A phenylalanine on a loop sits beside a helix of mixed charged and nonpolar residues at this site on prefoldin subunit 3 from Saccharomyces cerevisiae. All structures here are computed, so every effect on binding is a prediction, not a measurement.

Target: MDTLFNSTEKNARGIPQAPFIENVNEIIKDPSDFELCFNKFQERLSKYKFMQESKLATIKQLKTRIPDLENTLKICQSLRNHSDEGDESDEPILLHYQLNDTLYTKAQVDIPEDRADLKVGLWLGADVMLEYPIDEAIELLKKKLADSEQSLTVSTEDVEFLRENITTMEVNCARLYNWDVQRRQDLKQAQEGTKNLKI

Starting minibinder, 69 residues: ARKKIRKLRIYVEELKRGPGVRLSIDTAMRILAILRRYGDDPEARELLREFIEILNKRFPGFIILPDVA

The starting design is the current lead. Its first helix rests I10 against target F20 and V171, and Y11 against target E170, V171 and A174. A loop reaches target Y177, and the second helix runs along the target from E170 to E160.

Round 1. Would the binder replacements E14→W and R37→D tighten or loosen the grip on the target?

Result: Loosen it, the prediction says. In the lead, first-helix E14 forms a salt bridge with target R175 and hydrogen bonds with N178, while second-helix R37 pairs with target E160. The variant gives up both complementary charges and cannot be placed reliably.

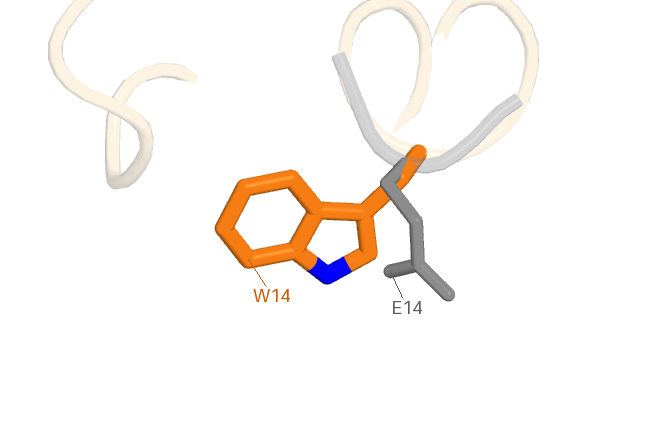
E14→W, with the old side chain gray, the new one orange and target residues, where drawn, blue. Only one of the repeated predictions is pictured each time, with dashes for its possible hydrogen bonds; the text follows the consensus of the predictions, so the two can differ.

Round 2. Does a binder with E14→D and R22→P hold on as well as before?

Result: No, it is expected to hold less well. Aspartate keeps the charge but may be too short to reach target R175. The binder's loop residue R22 has no stable contact to lose. With the variant's placement uncertain, neither replacement can be singled out.

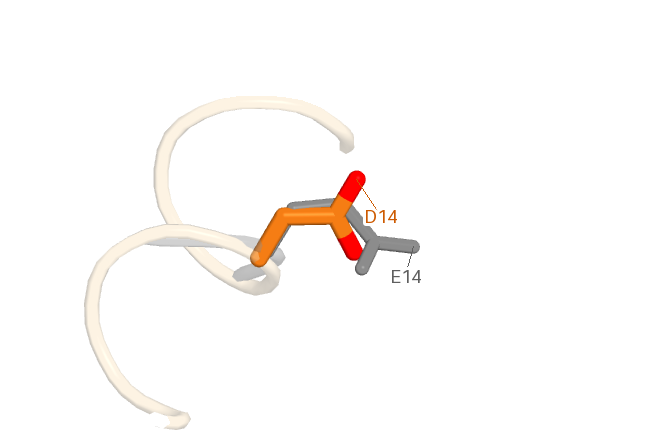
E14→D, with the old binder overlaid on the new.

Round 3. Suppose K7→I and E14→W enter the binder. What happens to binding?

Result: It probably weakens. Isoleucine cannot supply the side-chain hydrogen bond from first-helix K7 to target T168, and tryptophan cannot form a salt bridge with target R175. No dependable complex emerges.

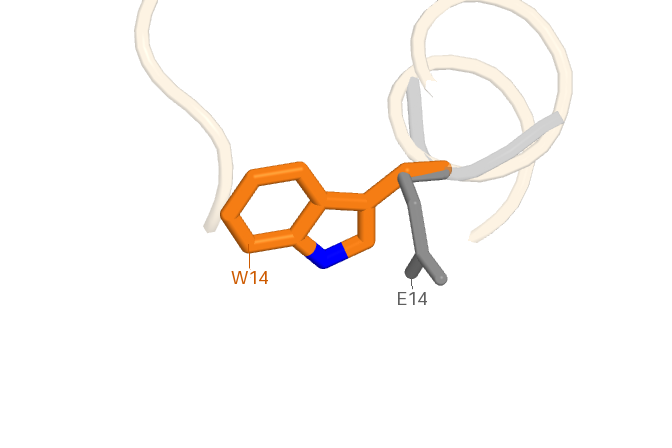
E14→W in the superimposed binders.

Round 4. Does a binder with L8→T and G20→W retain, exceed or fall short of the lead's binding?

Result: It is predicted to fall short. In the lead, L8 lies against target T167, and the backbone of loop residue G20 hydrogen bonds to target Y177. Less nonpolar surface or a crowded loop could be responsible, but the new arrangement is too uncertain to tell.

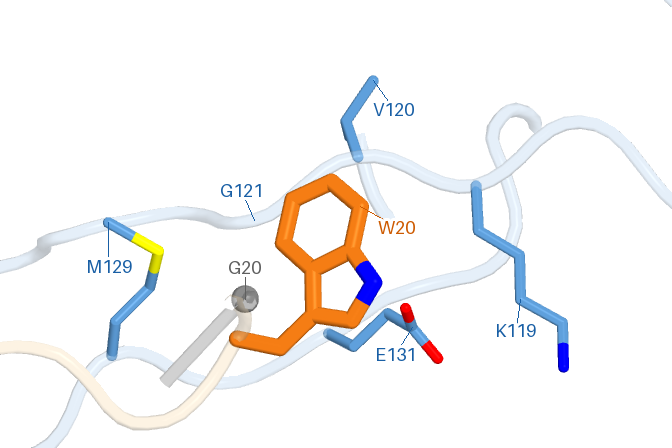
G20→W, with target K119, V120, G121, M129 and E131.

Round 5. What happens to binding with E14→Q and R37→L in the binder?

Result: It likely goes down. Both new side chains are neutral, ruling out the salt bridges to target R175 and E160, and the variant finds no convincing position. This suggests that at least one of those charges matters.

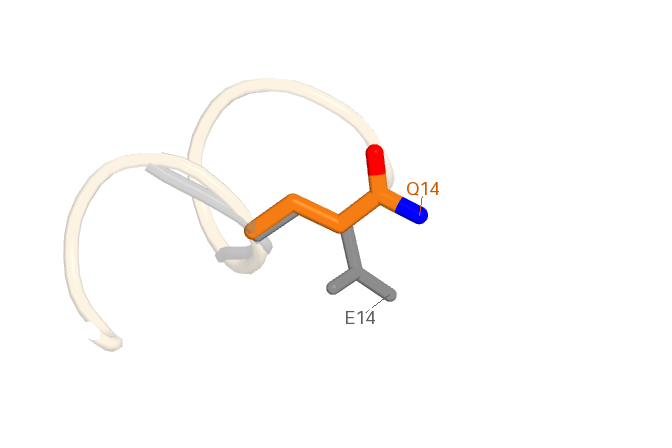
E14→Q, with old and new binders aligned.

Round 6. Is a binder with K7→V and G18→N at least as good as the lead?

Result: No, its computed binding falls short. Valine cannot reproduce K7's hydrogen bond to target T168. Binder G18 only grazes target N178, though its flexibility may help the loop. The new contacts remain unresolved.

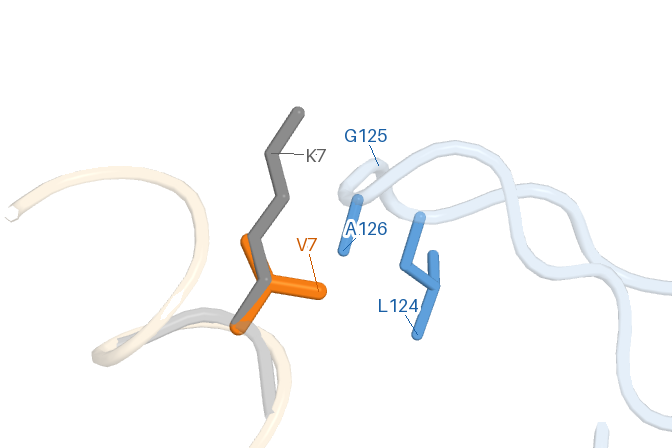
K7→V, with target L124, G125 and A126.

Round 7. Would K4→H and G20→M tighten or loosen the binder's grip?

Result: Loosen it, most likely. First-helix K4 forms salt bridges with target E160 and E164, which a largely neutral histidine would struggle to keep. The loop also loses a glycine, and no trustworthy structure separates the two effects.

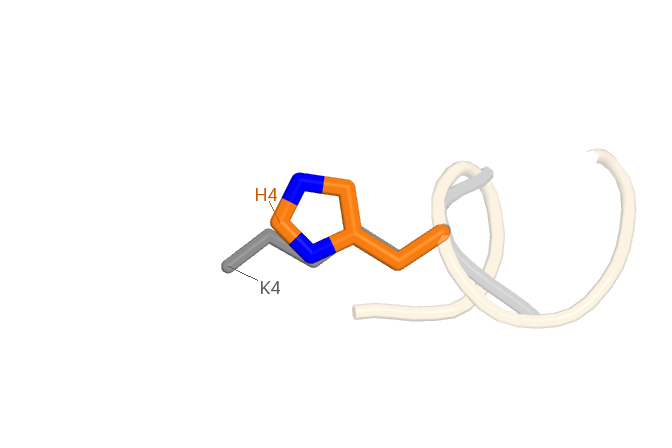
K4→H in the overlaid binders.

Round 8. Does a binder with K3→R and K4→M hold on as well as before?

Result: Yes, and it is predicted to hold far better, becoming the current lead. M4 trades lysine's salt bridges for packing against target R163, E164 and T167, while binder position 3 has no lasting contact before or after. Nonpolar packing plausibly explains the gain, though neither replacement is tested alone. Binder R30 also gains a hydrogen bond to target Q52 and loses its salt bridge with E170.

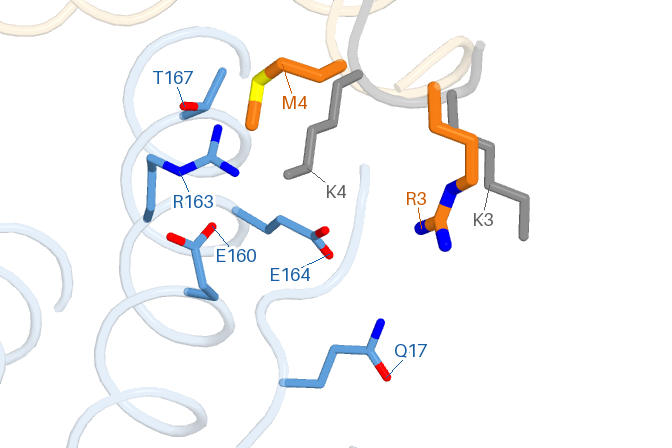
K4→M and K3→R, with target Q17, E160, R163, E164 and T167.

Round 9. Suppose G18→Q and R22→P enter the binder's loop. How does binding respond?

Result: It likely improves, and both replacements join the lead. Q18 hydrogen bonds to target N178, which glycine only brushes. P22 nestles against target A174 and Y177, where arginine has no regular partner, and may stiffen the loop. The binder shifts: its R3 and R6 pair with target E9 and E22, and its K7 leaves target T168 for F20.

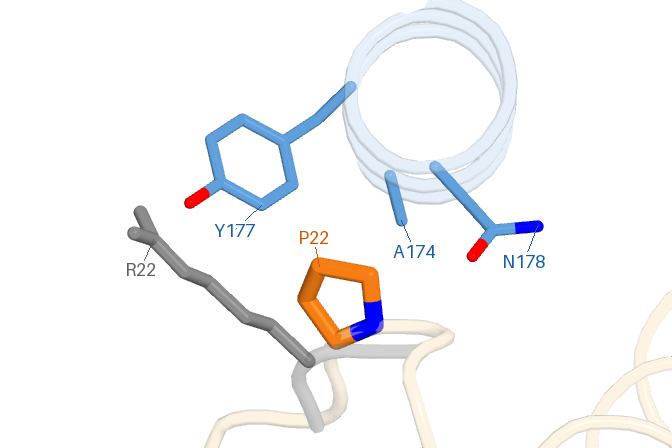
R22→P, with target A174, Y177 and N178.

Round 10. Does a binder with M4→E and K7→F match, exceed or fall short of the lead?

Result: Its predicted binding falls far short. F7 keeps the contact with target F20 and adds T168. E4 pairs with target R163 but puts negative charge beside E164, where methionine packs, so repulsion may contribute. The binder shifts, losing its links to target E9 and E22 and the hydrogen bond from Q18 to target N178.

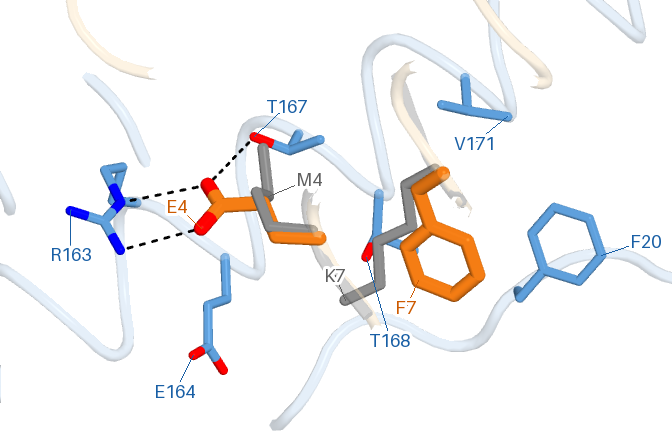
M4→E and K7→F, with target F20, R163, E164, T167 and T168.

Round 11. What happens to binding with M4→E and P22→R in the binder?

Result: It likely drops sharply. Charged side chains replace the methionine against target E164 and T167 and the proline against target A174 and Y177. Lost packing is a reasonable guess, since the variant has no clear placement.

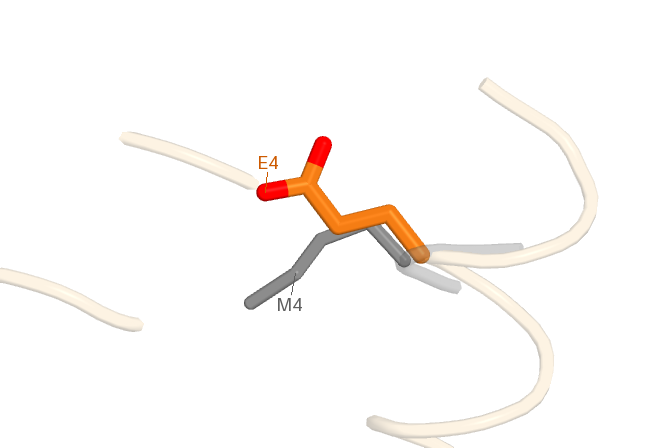
M4→E, with the two binders superimposed.

Round 12. The lead sets the bar. Does a binder with M4→I and K7→I clear it?

Result: Yes, its predicted binding is slightly better, making it the current lead. I4 keeps the contact with target E164 but not T167. I7 meets target F20 as lysine does, perhaps suiting the ring better. Binder R3 leaves target E9 for Q17 and the backbone of A18, while binder R37 loses a salt bridge to target E164.

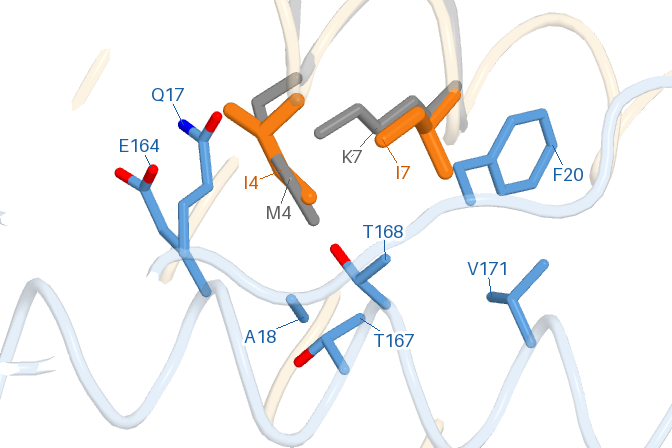
K7→I and M4→I, with target Q17, A18, F20, E164 and T167.

Round 13. Would I7→R and R37→E tighten or loosen the binder's grip?

Result: Loosen it greatly, by prediction. R7 hydrogen bonds to target T168 instead of covering F20, and E37 pairs with target R163 instead of E160. The binder shifts and loses contacts with target Q17, A18 and E22, which the new bonds apparently cannot offset.

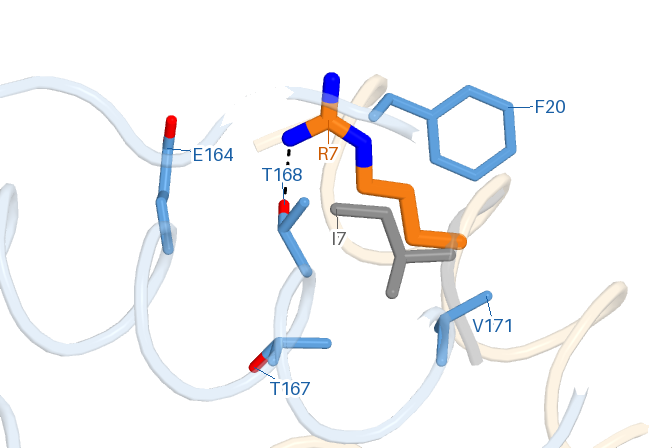
I7→R, with target F20, E164, T167, T168 and V171.

Round 14. Does a binder with P22→I and Y38→L hold on as well as before?

Result: No, it is expected to hold far less well. I22 still touches target Y177 and adds a backbone hydrogen bond to N178, but loses A174. In the second helix, L38 gives up tyrosine's packing and hydrogen bond with target E164. Binder Q18 also loses its bond to target N178. Either replacement could be responsible.

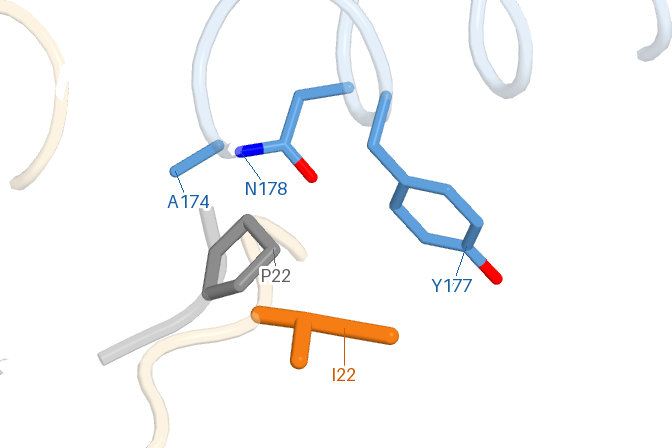
P22→I, with target A174, Y177 and N178.

The best design comes from round 12 and carries K3→R, K4→I, K7→I, G18→Q and R22→P. Its interface is modelled with confidence, and its predicted binding is far better than the start's.

Final sequence: ARRIIRILRIYVEELKRQPGVPLSIDTAMRILAILRRYGDDPEARELLREFIEILNKRFPGFIILPDVA

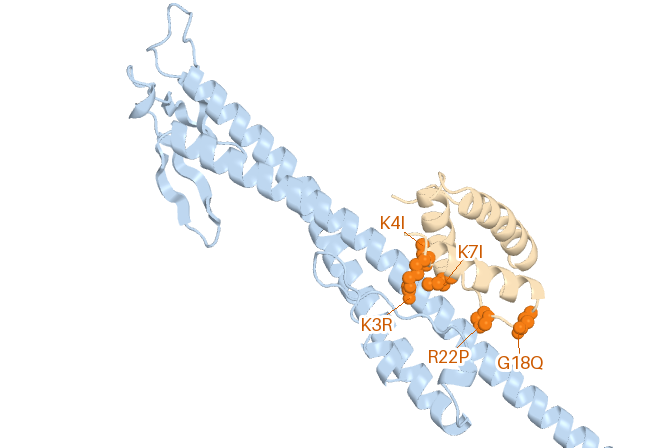
The final complex, with the target pale blue, the binder pale orange and changed side chains as orange spheres.

The predictions favor a first helix with nonpolar side chains at positions 4, 7 and 10, facing target E164 and F20, and Y11 over target V171 and A174. Around these, binder R3 reaches target Q17 and A18, while binder R6, E14, R30 and R37 complement target E22, R175, E170 and E160, respectively. They also favor Q18 with P22 in the loop, meeting target N178, A174 and Y177, and a second helix with I34 and Y38 against target E164.

Because replacements come in pairs, each preference is an inference. The predictions argue against glutamate at binder position 4, arginine at 7 and bulky residues at 20, and against giving up E14, P22, R37 or Y38.